# Mutating a minibinder against a Ceratobasidium nucleic acid-binding protein

The target is a nucleic acid-binding protein from Ceratobasidium sp. AG-Ba, or possibly one domain of it.

Target sequence: MLAAALRTARLNARPHTPAARGFARLTIVGHLGADPEIRTTKTDRQYMSYIVATKGRLPPPAPDGTRQEPTTTWHRVYAFNESQAEYLQKLTKGSLVYVEAEYELREPVSGASPDSPEAQRQVFLRQEKIMLLKRSERSGERE

The site lies mostly on the target's β-strands, where hydrophobic side chains sit among polar and charged ones. The binder is a 64-residue minibinder containing both strands and helices.

Starting binder sequence: GKYTIRATVEDDGERYEAEMELDEDDDEEQIALQALQLFRENGMKDLKLFMKMAQSMIDQFFRR

Backbone model:
Amino acid sequence: MLAAALRTARLNARPHTPAARGFARLTIVGHLGADPEIRTTKTDRQYMSYIVATKGRLPPPAPDGTRQEPTTTWHRVYAFNESQAEYLQKLTKGSLVYVEAEYELREPVSGASPDSPEAQRQVFLRQEKIMLLKRSERSGERE
Amino acid sequence: GKYTIRATVEDDGERYEAEMELDEDDDEEQIALQALQLFRENGMKDLKLFMKMAQSMIDQFFRR
């Protein structure tokens, strides 16, 4: 009878096995809101920052039957991989991109003014992958 | 109107074909999103293959 062996295999698969590290990832398909920018930390490290615009779902028609426009969401993404900096600098506003980014909610800063952004949890997106899907109509020529 | 876009992509000697129906008012964002959905629904995980298919579909759509 194999019942004991099967029970052992099932238990090893699920119970107090230390949890694998979790992660949260966002997939974003949208257009760059501006050319990617070089940014500098307070410790003089360089990184890239860019915004991806996405349109939300089409809302229901207004009570008079008029169509409503979807809302645009602006996702700021930070890229710390120096090997990709040259690639990102070639991208331009309006380019269609596919982005995978690690998603993090950062806790409010203790003592921050209630009216400041630091008084609220802030979304932080760290780029893992980016792919150009279509260049903007002004692409191909940078000053 | 609606019309059909067909893309064929080769990767590592394997040939992949995708077909989707688009509305003439769709833009490149909608095409990329539909391509991504099609890619995921078929269990494909190679992002370079997705990129090639999406680029091909977008190019075909805007050459009409």

Every structure and every effect on binding described here comes from computation, with no experiment behind it. Each variant is made from the best design so far, called the incumbent, and compared with it. All mutations are in the binder.

## 1. L33E and F62Y

Binder Leu33 in helix 1 becomes an acid, and Phe62 in helix 2 gains a hydroxyl. The starting design has no reliable pose, so neither has known partners. The variant's predicted grip on the target loosens. Its placement is also uncertain, leaving the loss unexplained, and the starting design stays.

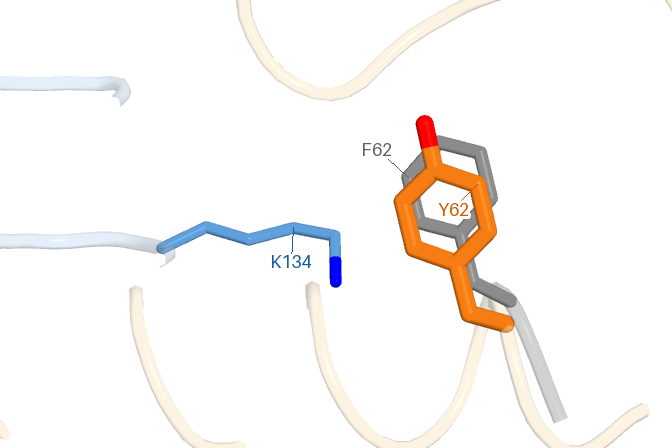
F62Y near target Lys134, with the old side chain in gray, the new one in orange and the target in blue. Throughout, dashed lines are the polar contacts of just the one model drawn; the text goes by what most predictions agree on, which may be fewer bonds.

## 2. F62N

Binder Phe62, whose partners are unknown, now becomes a small, polar asparagine. The variant's computed affinity is about maintained. There is still no dependable pose, and nothing suggests that the ring matters at this stage. The mutation is not kept.

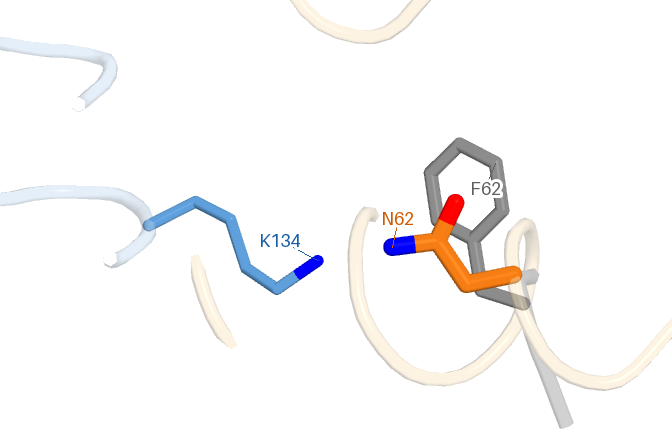
F62N beside target Lys134.

## 3. E28R and F50L

E28R reverses a charge in helix 1, and F50L removes a ring from helix 2. Neither old residue has assignable contacts. With these mutations, the complex is expected to form less readily. The binder remains unplaced, so no structural reason can be given, and both are dropped.

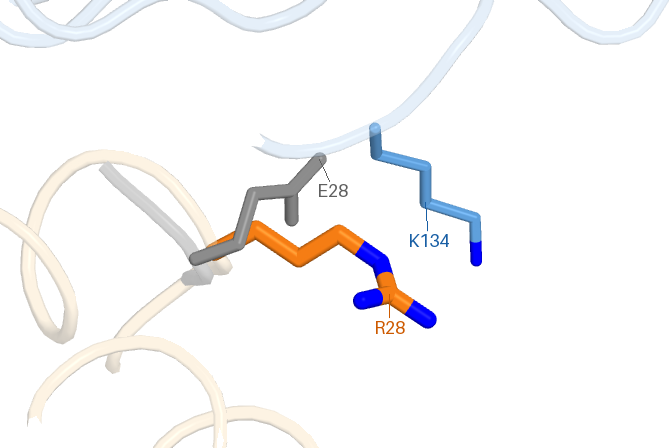
E28R beside target Lys134.

## 4. L47Q and I58M

In binder helix 2, Leu47 turns polar and Ile58 becomes a flexible methionine, again with no known contacts beforehand. Relative to the incumbent, the pair weakens the modelled association. Without a trustworthy pose the cause stays open, and the starting design continues.

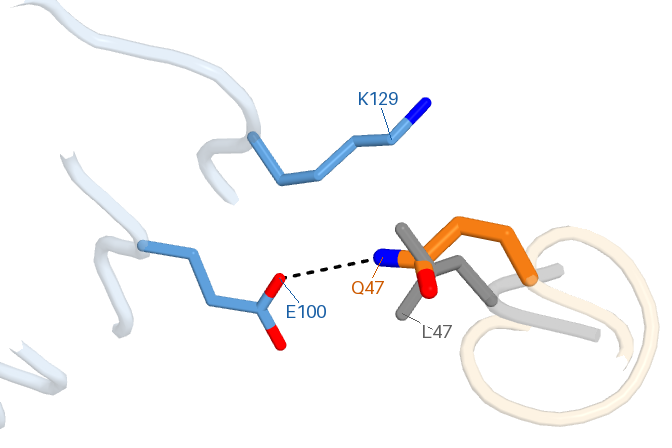
L47Q near target Glu100 and Lys129.

## 5. I5Q and M51A

Binder Ile5 in strand 1 becomes polar, and Met51 in helix 2 shrinks to alanine. Neither has identifiable partners. Adding these mutations should, by prediction, make binding far tighter, and the variant becomes the incumbent.

A credible pose now appears, with binder Ala51 against target Met131 and binder Gln5 making no lasting contact. A short side chain at 51 may let the helix approach the target's strands, although an indirect contribution from I5Q cannot be excluded.

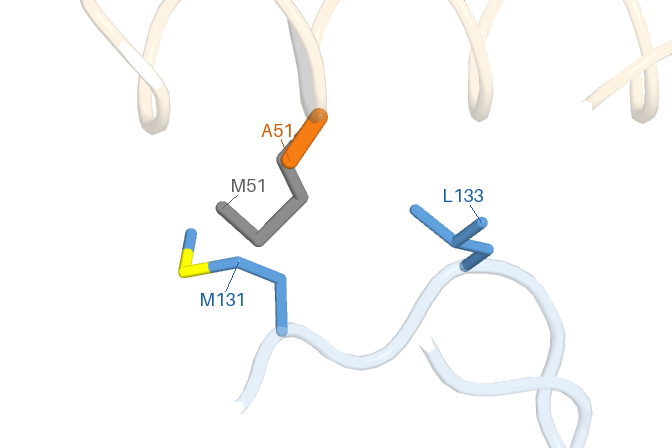
M51A near target Met131 and Leu133.

## 6. Y16H and E17P

Both mutations fall in binder strand 2, where Tyr16 rests against target Arg7 and Glu17 grazes target Ala5. Think of the pair as a predicted downgrade to binding.

The binder docks differently: His16 meets target Trp74, and Pro17 has no stable partner. Proline lacks the backbone NH used in strand pairing and may distort the sheet, while histidine offers a smaller ring. Neither is kept.

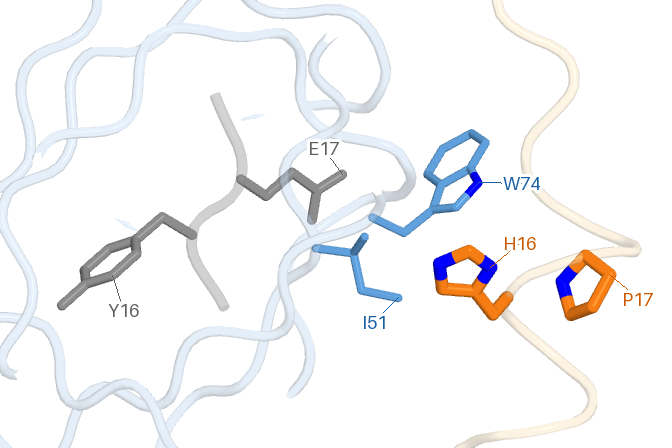
Y16H and E17P with target Ile51 and Trp74.

## 7. G43S and L47Q

Binder Gly43 is a loop residue without persistent target contact, while Leu47 lies against target Tyr98 and Lys129. The variant's computed grip loosens sharply, and it is discarded.

The pose is no longer reliable. Glutamine may be too polar for its bulk here, or serine may strain a turn that needs glycine. L47Q has appeared in two losing variants, but never alone.

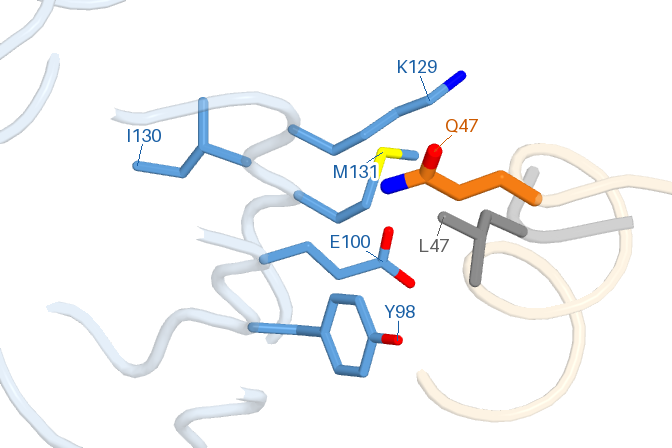
L47Q among target Tyr98, Glu100, Lys129, Ile130 and Met131.

## 8. L47A

The same binder leucine, touching target Tyr98 and Lys129, is trimmed to alanine. The variant's predicted affinity increases, and L47A is carried forward.

Binder Ala47 now contacts target Met131. Because this mutation comes alone, the gain belongs to it. A methyl group probably lets helix 2 sit closer without burying a polar group, as glutamine might.

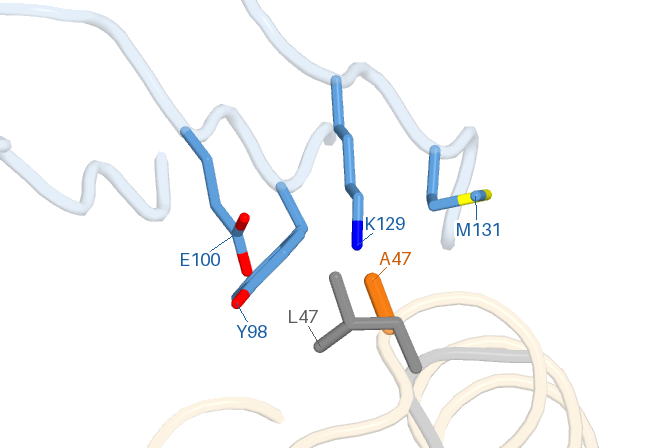
L47A with target Tyr98, Glu100, Lys129 and Met131.

## 9. D12T, R15L and A51L

Binder Asp12 in a loop and Arg15 in strand 2 have no regular target partners, whereas Ala51 sits against target Met131. If the binder takes all three mutations, its complex is predicted to form far less readily.

No dependable pose remains, and the incumbent stands. Leucine may crowd position 51, as the original methionine may have done, but the other mutations could share the blame.

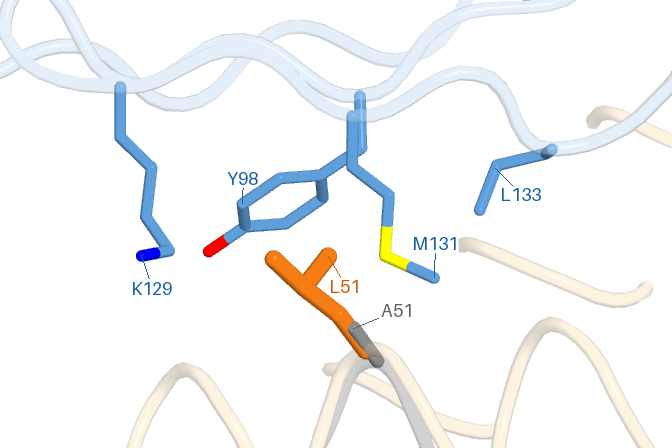
A51L with target Tyr98, Lys129, Met131 and Leu133.

## 10. A54T and I58V

In binder helix 2, Ala54 just brushes target Leu133, and Ile58 leans on target Lys134. Relative to the incumbent, these mutations greatly weaken the computed association, so both are dropped.

The binder's placement becomes uncertain. Threonine adds a polar branch that helices tolerate poorly, and valine shortens the reach toward the target lysine. Either could account for the loss.

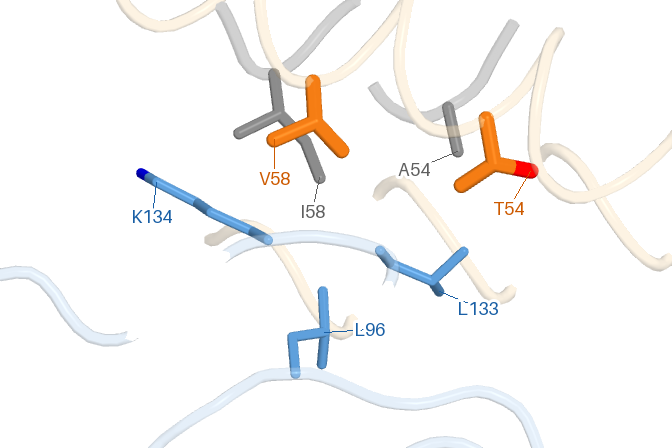
A54T and I58V near target Leu96, Leu133 and Lys134.

## 11. R6T

Binder Arg6 in strand 1, which has no sustained target contact, becomes threonine. Adding R6T is expected to make binding about the same. The pose shifts, but Thr6 also finds no partner, suggesting a position outside the interface. The incumbent keeps its arginine.

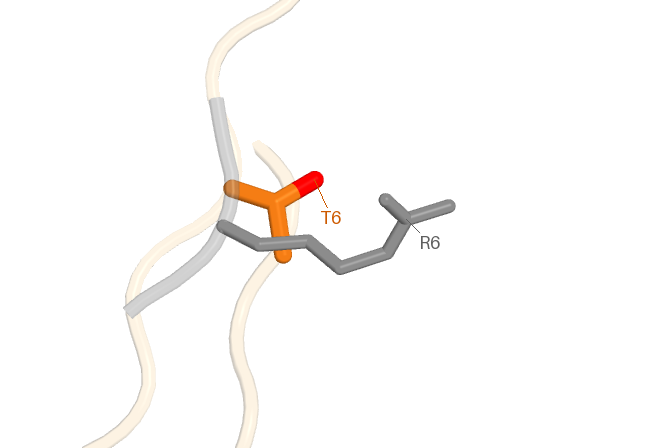
R6T, with no target residue near enough to draw.

## 12. L33F and Q55E

Binder Leu33 touches target Val29. Binder Gln55 in helix 2 hydrogen-bonds to the backbone of target Leu132 and lies along target Leu133. Think of this pair as a large downgrade to modelled binding.

The variant has no settled pose and is set aside. If the glutamine donates its hydrogen bond to a backbone carbonyl, charged glutamate cannot substitute. Phenylalanine may also be too bulky beside target Val29.

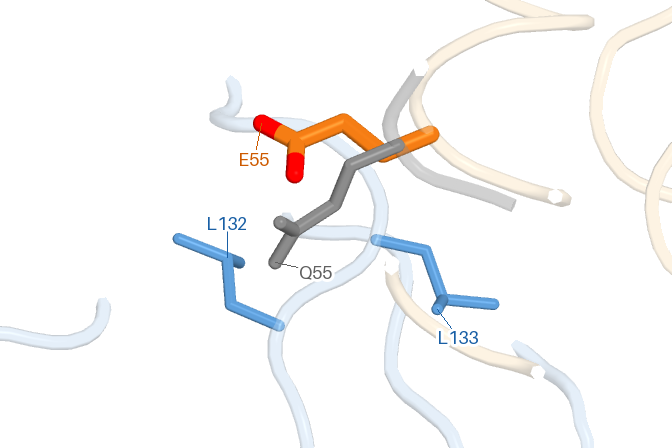
Q55E beside target Leu132 and Leu133.

## 13. Q37E, K45Y and F50Y

Binder Gln37 in helix 1 and Lys45 in a loop lack consistent target contacts, while Phe50 nestles against target Tyr98 and Leu133. The variant's predicted grip tightens, and all three mutations join the incumbent.

Binder Tyr50 keeps the same partners, Tyr45 skims target Glu100, and Glu37 stays unengaged. The pose shifts so that binder Glu29 reaches target His31, and binder Arg40 moves its hydrogen bond from target Thr27 to Tyr98. Binder Leu36 leaves target Tyr98, and binder Ala47 leaves target Met131. The gain may come from this reseating, but no single mutation can claim it.

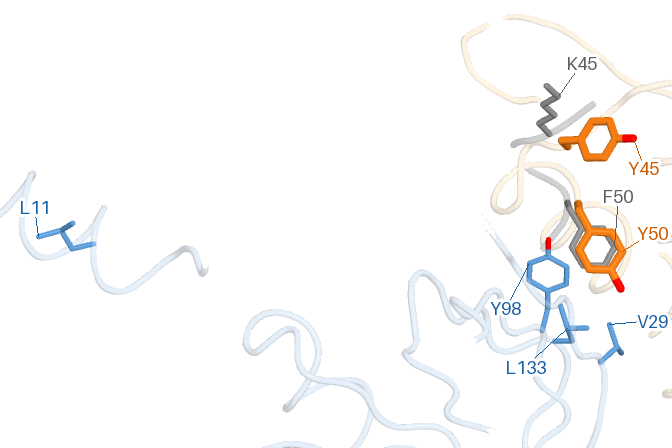
F50Y and K45Y with target Leu11, Val29, Tyr98 and Leu133.

## 14. R40K and Y50T

Binder Arg40 in helix 1 hydrogen-bonds to target Tyr98, and binder Tyr50 contacts target Tyr98 and Leu133. The variant's computed affinity decreases steeply, and the incumbent holds.

The binder can no longer be placed with confidence. Lysine lacks arginine's broad hydrogen-bonding group, and threonine cannot fill the space of a ring, so either may undermine the hold on target Tyr98.

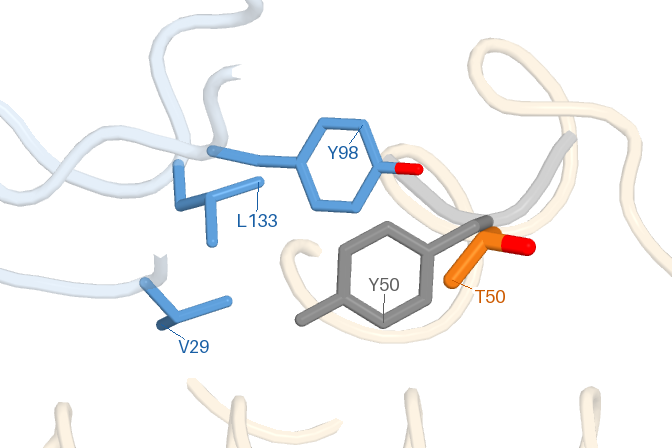
Y50T near target Val29, Tyr98 and Leu133.

## 15. E29T and L33F

In binder helix 1, Glu29 lies against target His31 and Leu33 against target Val29. With both mutated, the modelled complex forms less readily, and neither change is kept.

Binder Thr29 only grazes target His31 and Leu96, and binder Phe33 has no lasting contact. In the shifted pose, binder Glu28 forms a salt bridge with target Lys134, while binder Leu36 and Leu38 meet target Tyr98 and Leu6, respectively. These gains apparently fail to offset the poorer fit at 29 and 33.

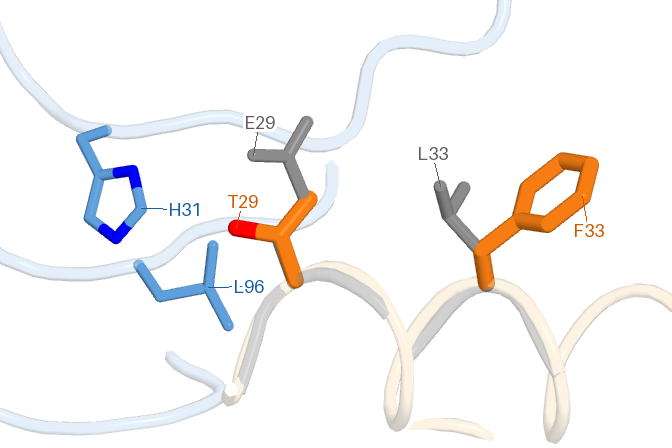
E29T and L33F with target His31 and Leu96.

## 16. Q30D and L33V

Binder Gln30 in helix 1, with no stable partner, becomes an acid. Binder Leu33, touching target Val29, becomes the smaller valine. Adding the pair is predicted to make binding tighter, and the variant becomes the incumbent.

Binder Asp30 forms a salt bridge with target Lys55, and Val33 still meets target Val29. Binder Glu29 gains a hydrogen bond to the backbone of target Lys55, and binder Leu36 returns to target Tyr98, although binder Phe62 leaves target Lys134. Charge pairing and a closer fit of helix 1 may both contribute.

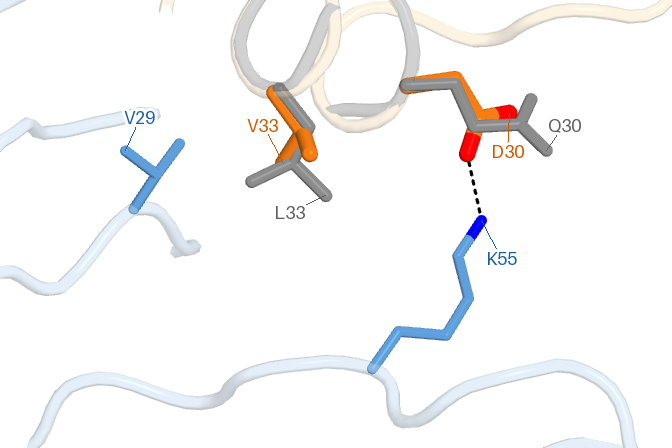
L33V and Q30D with target Val29 and Lys55.

## 17. Y16W and Q55L

Binder Tyr16 rests on target Arg7, while binder Gln55 bonds to the backbone of target Leu132 and touches Leu133. Think of these mutations as a major downgrade to predicted binding. Both are dropped.

Binder Trp16 finds no regular partner, and Leu55 contacts target Lys134 but has no side-chain group for hydrogen bonding. Binder Ala47 picks up target Lys129, while binder Glu28 and Glu29 lose their packing against target Lys134 and Leu96, respectively. The missing amide at 55 is a plausible cause, as in variant 12, though losing target Arg7 may matter too.

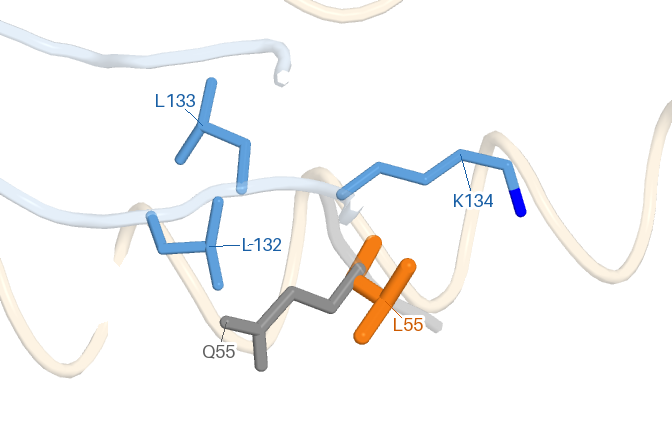
Q55L beside target Leu132, Leu133 and Lys134.

## 18. D30Y and V33L

Binder Asp30, paired with target Lys55, becomes tyrosine, and Val33, against target Val29, reverts to leucine. The variant's modelled grip loosens, and the incumbent stays.

Binder Tyr30 has no persistent contact, while Leu33 still touches target Val29. Binder Asp27 also loses its salt bridge to target Lys55, and binder Glu29 leaves target Leu96, though binder Phe62 regains target Lys134. Lost charge pairing is a likely cause, but it is not separated from the added bulk at 33.

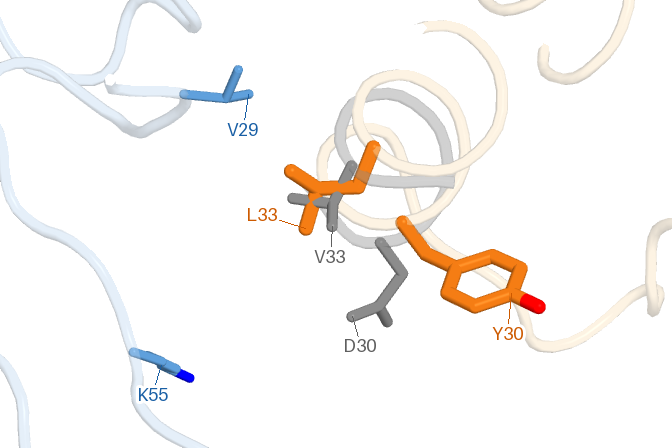
V33L and D30Y with target Val29 and Lys55.

## The resulting design and what the target wants

Variant 16 is the best design overall, with predicted binding far better than the start. It carries I5Q, Q30D, L33V, Q37E, K45Y, L47A, F50Y and M51A, and its interface is modelled with confidence.

Final binder sequence: GKYTQRATVEDDGERYEAEMELDEDDDEEDIAVQALELFRENGMYDAKLYAKMAQSMIDQFFRR

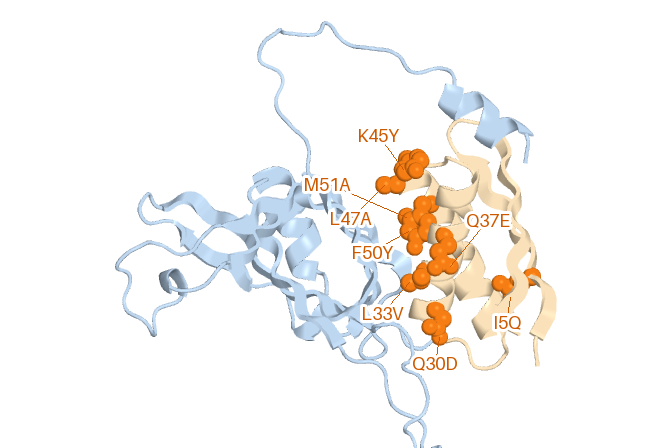
The whole final complex, with the target in pale blue, the binder in pale orange and side chains that differ from the start as orange spheres.

On binder helix 2, the predictions favor small side chains facing target Met131: alanine at 47 and probably at 51. They also favor an aromatic ring at 50 against target Tyr98 and Leu133, glutamine at 55 to bond with the backbone of target Leu132, and isoleucine at 58 against target Lys134.

In and just before helix 1, they favor acids, with binder Asp27 and Asp30 pairing with target Lys55, and binder Glu28 and Glu29 hydrogen-bonding to target His31. Further along, a compact aliphatic residue at 33 suits target Val29, while binder Leu36 and Arg40 engage target Tyr98. From strand 2, binder Tyr16 supplies a ring against target Arg7.

Most of these preferences are inferred from contacts and combined mutations, since L47A is the only gain tested alone. Within that limit, the predictions favor avoiding bulk at binder positions 33 and 51, glutamine at 47 and proline in strand 2, and they argue against giving up the acid at 30, the ring at 50 or the amide at 55.